# Design review: a nanobody against YbeY

The starting design is a 120-residue nanobody that sits across strands, loops and a helix of the endoribonuclease YbeY from Gammaproteobacteria. All structures here are predicted, and every outcome is computed from them rather than measured.

Starting nanobody: QVQLQESGGGLVQAGGSLRLSCAASGSIPLILIMGWYRQAPGKQRELVAAIRLAGRTIYANSVKGRFTISRDNAANTVYLQMNSLKPEDTAVYYCNVKQPSPGAGTEDYWGQGTQVTVSS

Target: MTAAASELERLDLDVQYALEPCPGLPDEARFQRWVLAALDGAGHPGEAALALRLVAEEEGRALNHAWRGKDYPTNVLSFPFEQPPGLDTPLPELGDLVVCAPVVAREAREQGKAEADHWAHLVVHGVLHLLGHDHQNDAEADVMEDLERRVLADLGIADPYRDDEQ

The two are predicted to dock like this:
Amino acid sequence: MTAAASELERLDLDVQYALEPCPGLPDEARFQRWVLAALDGAGHPGEAALALRLVAEEEGRALNHAWRGKDYPTNVLSFPFEQPPGLDTPLPELGDLVVCAPVVAREAREQGKAEADHWAHLVVHGVLHLLGHDHQNDAEADVMEDLERRVLADLGIADPYRDDEQ
Amino acid sequence: QVQLQESGGGLVQAGGSLRLSCAASGSIPLILIMGWYRQAPGKQRELVAAIRLAGRTIYANSVKGRFTISRDNAANTVYLQMNSLKPEDTAVYYCNVKQPSPGAGTEDYWGQGTQVTVSS
Repeated sequence: MTAAASELERLDLDVQYALEPCPGLPDEARFQRWVLAALDGAGHPGEAALALRLVAEEEGRALNHAWRGKDYPTNVLSFPFEQPPGLDTPLPELGDLVVCAPVVAREAREQGKAEADHWAHLVVHGVLHLLGHDHQNDAEADVMEDLERRVLADLGIADPYRDDEQ
Repeated sequence: QVQLQESGGGLVQAGGSLRLSCAASGSIPLILIMGWYRQAPGKQRELVAAIRLAGRTIYANSVKGRFTISRDNAANTVYLQMNSLKPEDTAVYYCNVKQPSPGAGTEDYWGQGTQVTVSS
């Protein structure tokens, strides 16, 4: 078994396209590569399982309102998995990511980014959040952003936090 | 506030089947996980099965292949189909619902429990 095939076997990624087909959406292979890169960058060597659900604005708005109390669609929502009690070994489940594809496209256009690069950033960001990283204070934000930059650089993607990257 | 209404428990012969259901009502903006736990006399409450927002399922090893969890999102109802029942499945079965809590984190809600008794 090759090293690449072994990496894919440790990841159980359920990609759900819960919207009308449109051009420019990443395929499952790209999502798998981005998720694996985030796991490696975060030092998560074991098995991982998660769902990645792509939604349109109506579902995105409803979920953001229910989860964060905000009545607008946001780019990515992370729903971390809490281990149920009474298990001998923790489950490999990380949780669920929901990405609002129209928001991703709009943000990439507004920021002068390649849409694929913005997708990669938001997926990496969401995975790090599921792994317990946060950015609610300056120290946490610095750590998470530095990790994101490193992961994206390994994927060949420009630093998303630079003002001069138009 | 979430109210949980469980049904479907009872007495059944070994090898038989039962179907449990649990309907959630009340203030339900989002249900992250729905599931079933069980507690036999003298034992700790244990996970039986759970189903997540995106539809992924989790089963205890002791029930894999015999029990099936499913979810009707429109009705906010979770089902547990229990086939090939064994005397060791005898327990009180509790419905569990986890939803977001204002301010951060989650809240658990529990049903009152329904007795399942499997005779040998």

Numbering is sequential along each chain, not by an antibody scheme. Residues belong to the nanobody unless labelled as the target's.

In CDR2, R52 and R56 form salt bridges with an acidic patch made of target D12, E93 and D96. In CDR1, L30 and L32 lie against target W67 and F79, and I33 against target F81. Framework Y37 and L47 meet the target loop around P84 and P85. CDR3 places P100 on target W67 and T106 beside target E82.

Each design is built on the best one so far, called the parent.

## 1. R52E, L53I, P100L

R52 forms salt bridges with target E93 and D96, lies against target F81 and hydrogen-bonds to the backbone of target G95. L53 touches target F79, and P100 target W67.

Together, the replacements are predicted to be strongly unfavorable for binding. No reliable pose emerges. A glutamate facing two carboxylates is a likely cause, though its effect is not isolated.

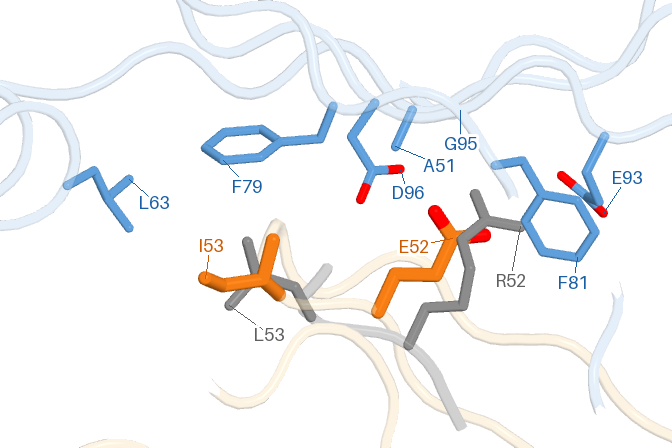
R52E and L53I near target F79, E93 and D96, with old side chains gray, new ones orange and target residues blue. Throughout, dashed lines are the polar contacts of just the one model drawn; the text follows the consensus of the predictions, so the two can differ.

## 2. R52W, A54P, G105R

R52 pairs with the target's acids. A54 rests on target D96 and makes a backbone hydrogen bond to target Q16, while G105 has no steady contact.

According to the prediction, this variant binds far worse than the parent. It cannot be placed with confidence. Tryptophan removes the charge at 52 and proline may distort the backbone at 54, so either could be responsible.

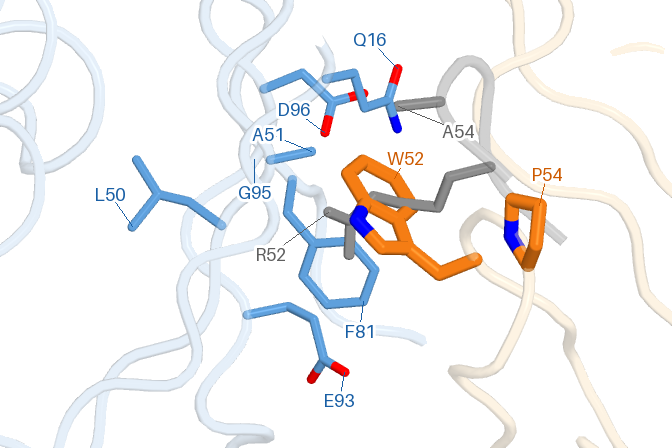
R52W and A54P with target Q16, F81, E93 and D96.

## 3. L30Y, L53F, R56N

L30 contacts target A66, W67 and F79, sharing the last with L53. R56 bridges target D12 and E93 and lies along target L50 and A51.

Our model estimates that these replacements greatly diminish binding. The pose becomes uncertain. Short, neutral asparagine cannot reproduce the salt bridges of R56, a plausible cause, although the two new rings cannot be judged separately here.

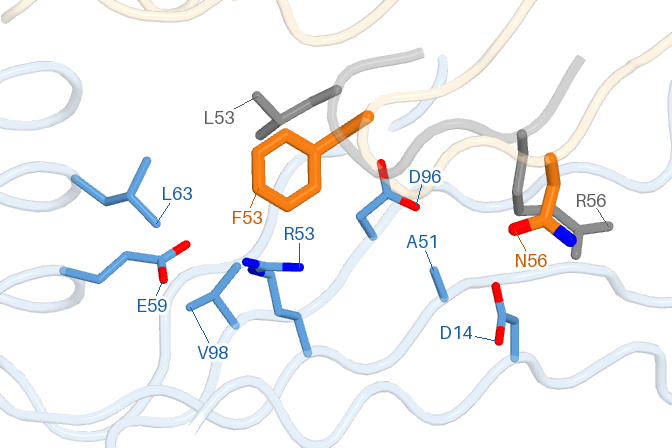
R56N and L53F with target D14, A51, L63 and D96.

## 4. R52N, A54N, G105M

R52 and A54 both meet target D96, whereas G105 has no consistent partner.

This combination is flagged in the prediction as probably much looser than the parent. It has no dependable pose. Acidic, aromatic and neutral polar residues at 52 have all appeared in poor designs, which suggests that losing arginine is the shared problem.

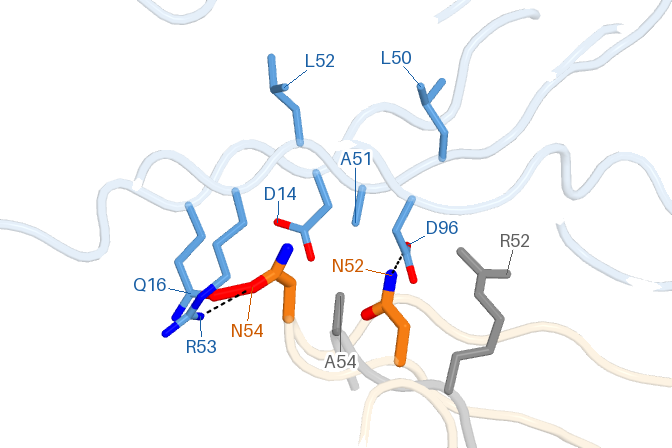
R52N and A54N with target Q16, A51 and D96.

## 5. P100A

P100, in CDR3, rests against W67 of the target helix.

Versus the parent, P100A is predicted to bind better, and it is carried forward. Alanine keeps the tryptophan contact, and nearby P102 now reaches target G69. Removing the proline ring may let the loop settle more closely around the end of the helix.

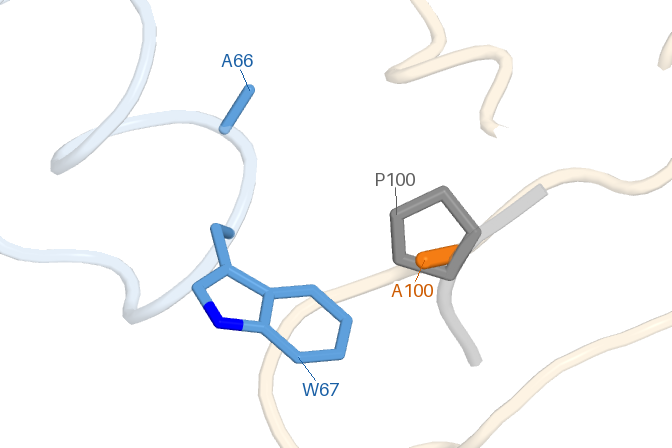
P100A beside target A66 and W67.

## 6. P102G

P102 lies against target A66, R68 and G69, where the helix gives way to a loop.

The replacement is about neutral for predicted affinity, and the parent stays. Glycine gives up that packing but forms a backbone-to-backbone hydrogen bond with target A66. The two effects may roughly cancel.

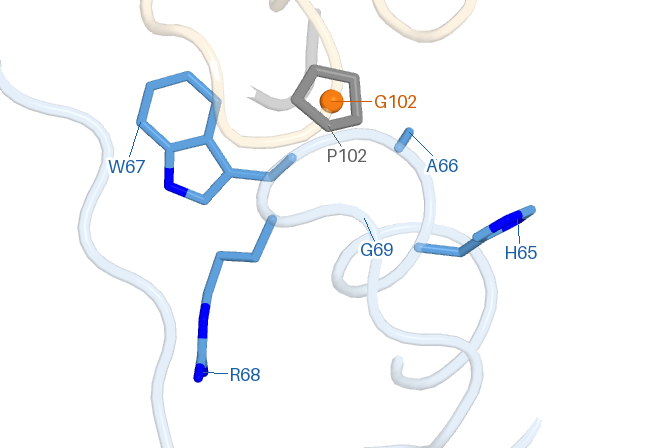
P102G with target A66, R68 and G69.

## 7. A54Y

In this parent, A54 touches target D96, and its backbone hydrogen-bonds to target Q16 and D96.

A54Y is roughly neutral for computed binding and is not kept. Tyrosine retains the bond to target Q16 and reaches target R53 and V98, but loses the contacts with target D96. Elsewhere, packing shifts and R52 loses its bond to target G95. There appears to be room for a ring, at the price of existing contacts.

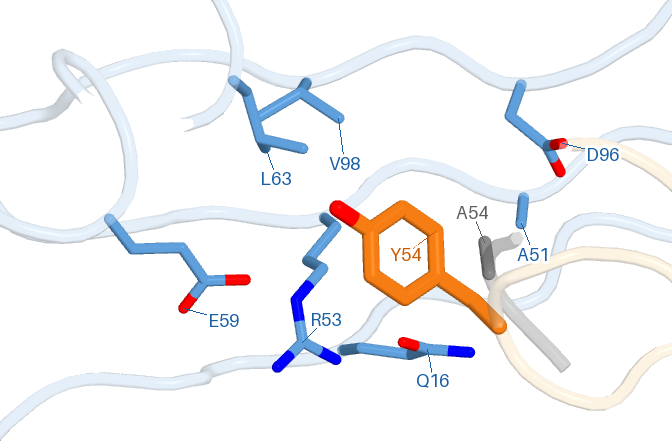
A54Y with target Q16, R53, D96 and V98.

## 8. I33V, R56Y, P102S

I33 only grazes target E82. R56 pairs with target D12 and E93, and P102 covers the end of the target helix.

The prediction has this variant binding far worse than the parent. No trustworthy pose is found. As in design 3, position 56 loses its positive charge, which seems a likelier cause than the two accompanying replacements.

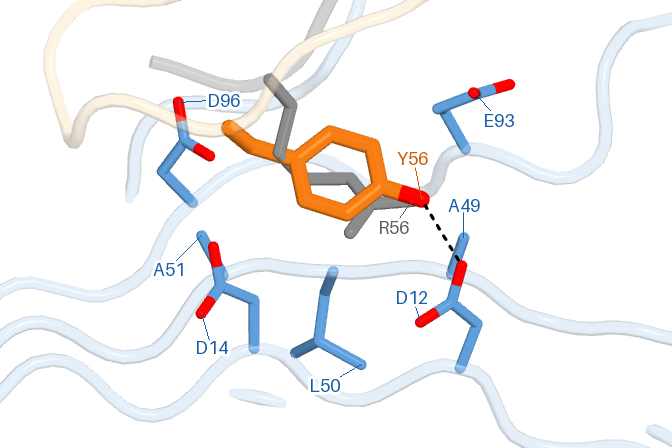
R56Y with target D12, L50, A51 and E93.

## 9. R52W, I58V, P102L

R52 bridges target E93 and D96. I58 nestles among target F81, P84, L87 and L91, and P102 touches target A66, R68 and G69.

Our model estimates that the combination diminishes binding. W52 lies against target F81 and P84 but makes no salt bridges. V58 retains only target L91, and L102 only target R68. New contacts from Y37 to target P85 and T106 to target E82 apparently cannot offset the lost charge pairing and thinner packing.

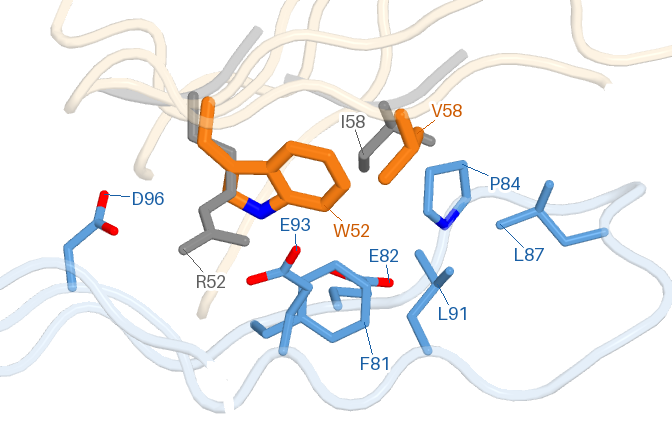
R52W and I58V with target F81, P84, L91 and E93.

## 10. R52N, L53M

R52 engages the acidic patch, while its neighbor L53 leans on target F79.

The prediction flags this pair as probably far looser than the parent. The nanobody has no well-defined placement. Methionine preserves the hydrophobic character of 53, so suspicion again falls mainly on the missing arginine.

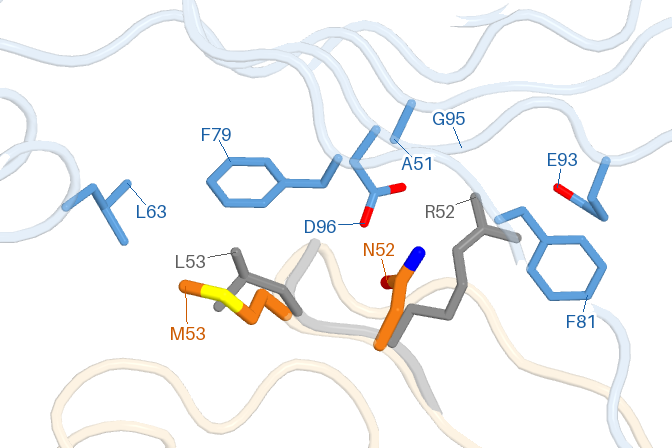
R52N and L53M, laid onto the parent's pose, with target F79, E93 and D96.

## 11. L32Y, R56K, S101L

L32 contacts target F79, R56 bridges target D12 and E93, and S101 just brushes target A66.

Versus the parent, this design binds far worse in the model. Y32 stays on target F79 and hydrogen-bonds to its backbone, while L101 makes only marginal contact. K56 keeps the salt bridge to target D12 but not to target E93. R52 and P102 also lose packing on target G95 and G69, respectively. Lysine may be unable to span both acids as arginine's broad guanidinium group does, and the bulk of Y32 could also unsettle the fit.

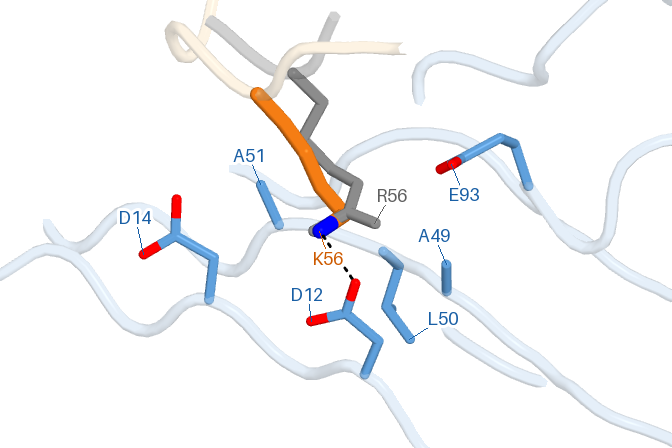
R56K with target D12, L50, A51 and E93.

## 12. L53F, A54T, P102G

L53 touches only target F79. A54 meets target Q16 and D96, and P102 sits at the end of the target helix.

These replacements enhance predicted affinity, and all three enter the parent. F53 spreads across target L63, F79, D96 and V98. T54 keeps the backbone bond to target Q16, packs against target A51 and D96, and hydrogen-bonds to the latter. G102 bonds to the backbone of target A66 and G69. Meanwhile, L30 moves from target W67 and F79 to target L63.

P102G alone is about neutral, so the gain probably comes from CDR2, where a ring fills a largely hydrophobic patch and threonine adds a hydroxyl beside an acid. This also suggests that L53F is not the main problem in design 3.

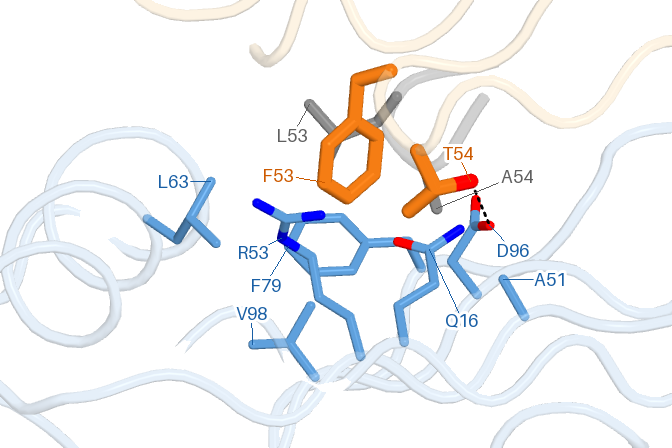
A54T and L53F with target Q16, L63, F79, D96 and V98.

## 13. T54N

T54 fits against target A51 and D96, with hydrogen bonds to target Q16 and D96.

T54N is unfavorable for modelled binding. Asparagine preserves both hydrogen bonds, but its packing shifts to target Q16. Threonine's advantage therefore probably lies in how its compact, branched side chain fits against the strands.

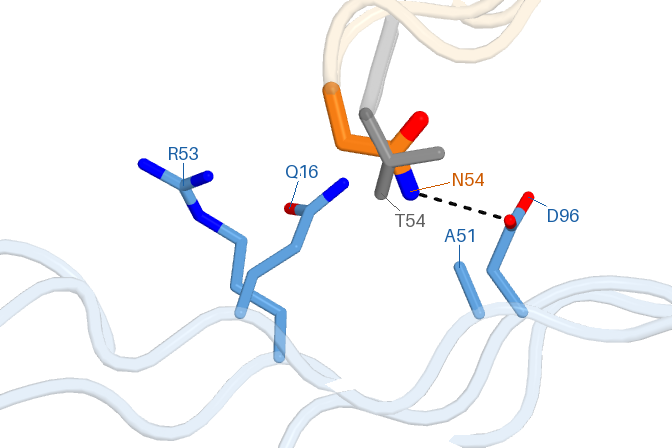
T54N with target Q16, A51 and D96.

## 14. T57K, G102P

T57 makes only glancing contact with target E93. G102 bonds to the backbone of target A66 and G69.

According to the prediction, this variant binds much like the parent, which is retained. K57 finds no steady partner despite the nearby acid. P102 loses the backbone bonds and only skims the target. The contacts do not explain why that costs so little, but the result agrees with design 6.

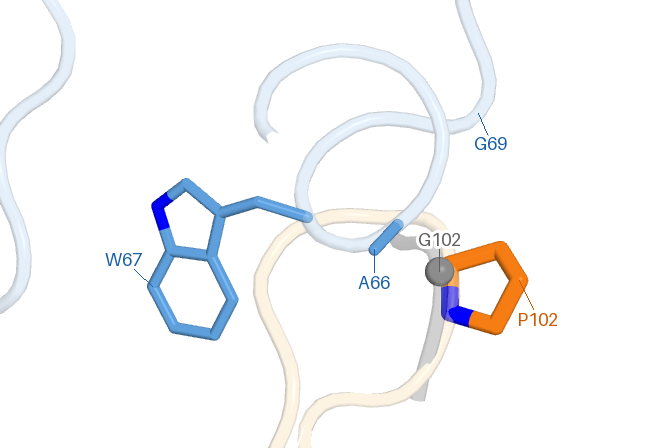
G102P with target A66, W67 and G69.

## 15. G105E

G105 sits at the edge of the interface, lightly touching target W67.

Our model estimates that G105E leaves binding essentially unchanged, so glycine stays. Glutamate also just grazes the tryptophan, while D108 comes near the like-charged target E82. Position 105 seems too peripheral for the new side chain to matter much.

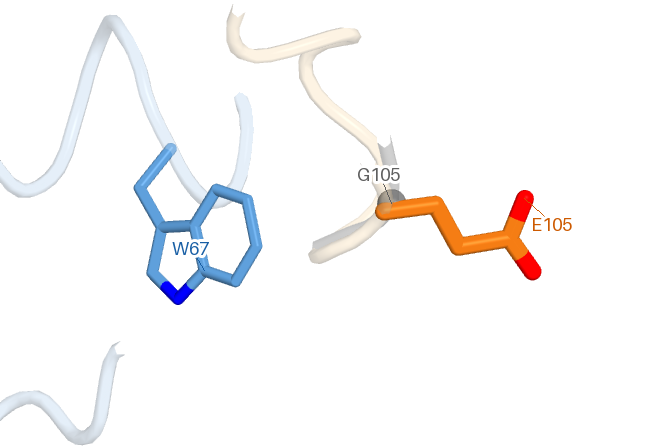
G105E beside target W67.

## 16. P29L, L32V

In CDR1, P29 scarcely reaches target A66, while L32 rests on target W67 and F79.

This pair is flagged by the model as probably tighter than the parent, and both replacements are carried forward. L29 remains marginal, and V32 keeps both aromatic partners. L30 regains target F79, while A104 loses its packing on target W67. A smaller residue at 32 or a freer backbone at 29 may help CDR1 settle, but their effects cannot be separated.

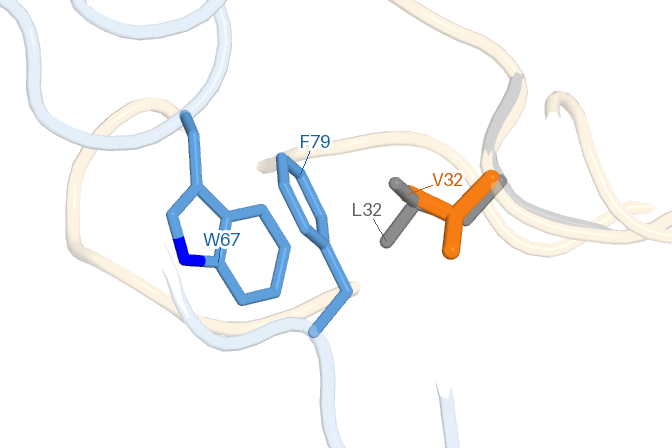
L32V with target W67 and F79.

## 17. G103L, A104G, G105R

G103 and A104 make backbone-to-backbone hydrogen bonds with target W67, which G105 only brushes.

Versus the parent, this design is expected to bind about equally well, and it is not adopted. Both bonds persist, R105 stays peripheral, and A100 picks up target A66. This stretch seems to work through its backbone, which would explain its tolerance of different side chains.

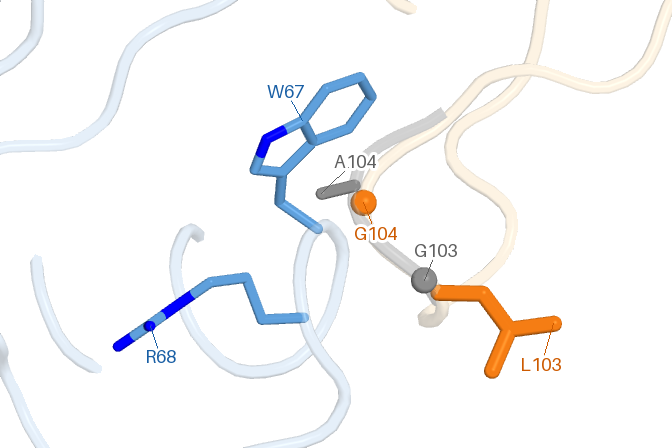
A104G and G103L with target W67 and R68.

## The resulting design and what YbeY wants

Design 16 is the best overall and is predicted to bind far better than the starting nanobody. It carries P29L, L32V, L53F, A54T, P100A and P102G.

Final nanobody: QVQLQESGGGLVQAGGSLRLSCAASGSILLIVIMGWYRQAPGKQRELVAAIRFTGRTIYANSVKGRFTISRDNAANTVYLQMNSLKPEDTAVYYCNVKQASGGAGTEDYWGQGTQVTVSS

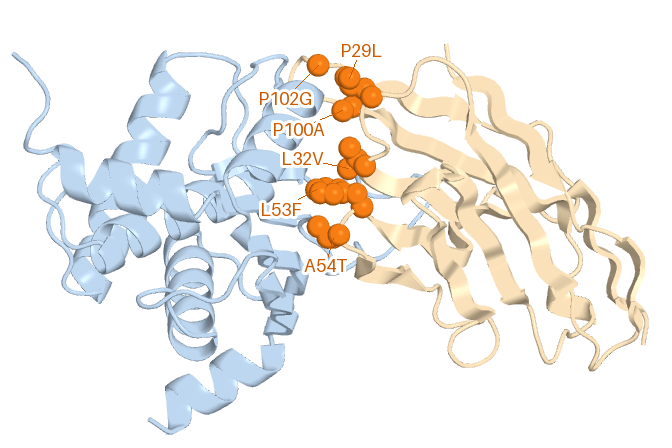
The final complex, with the target pale blue, the nanobody pale orange and side chains that differ from the start as orange spheres.

Above all, the predictions favor arginines at 52 and 56. In the final complex, R52 pairs with target D96, and R56 with target D12 and E93. Every design that replaces either fares worse, even with lysine at 56, although each also carries other replacements.

Between the arginines, the predictions favor phenylalanine at 53, against target L63, F79 and V98, together with threonine at 54, against target A51 and D96. Aliphatic residues at 30, 32, 33 and 58 cover the target's aromatic W67, F79 and F81. In CDR3, alanine is preferred to proline at 100, while 102 to 105 tolerate several replacements without gain.

The predictions argue against giving up either arginine and against asparagine in place of T54. Tyrosine at 30 or 32, proline at 54 and valine at 58 also merit caution, though they appear only in designs that lose an arginine too.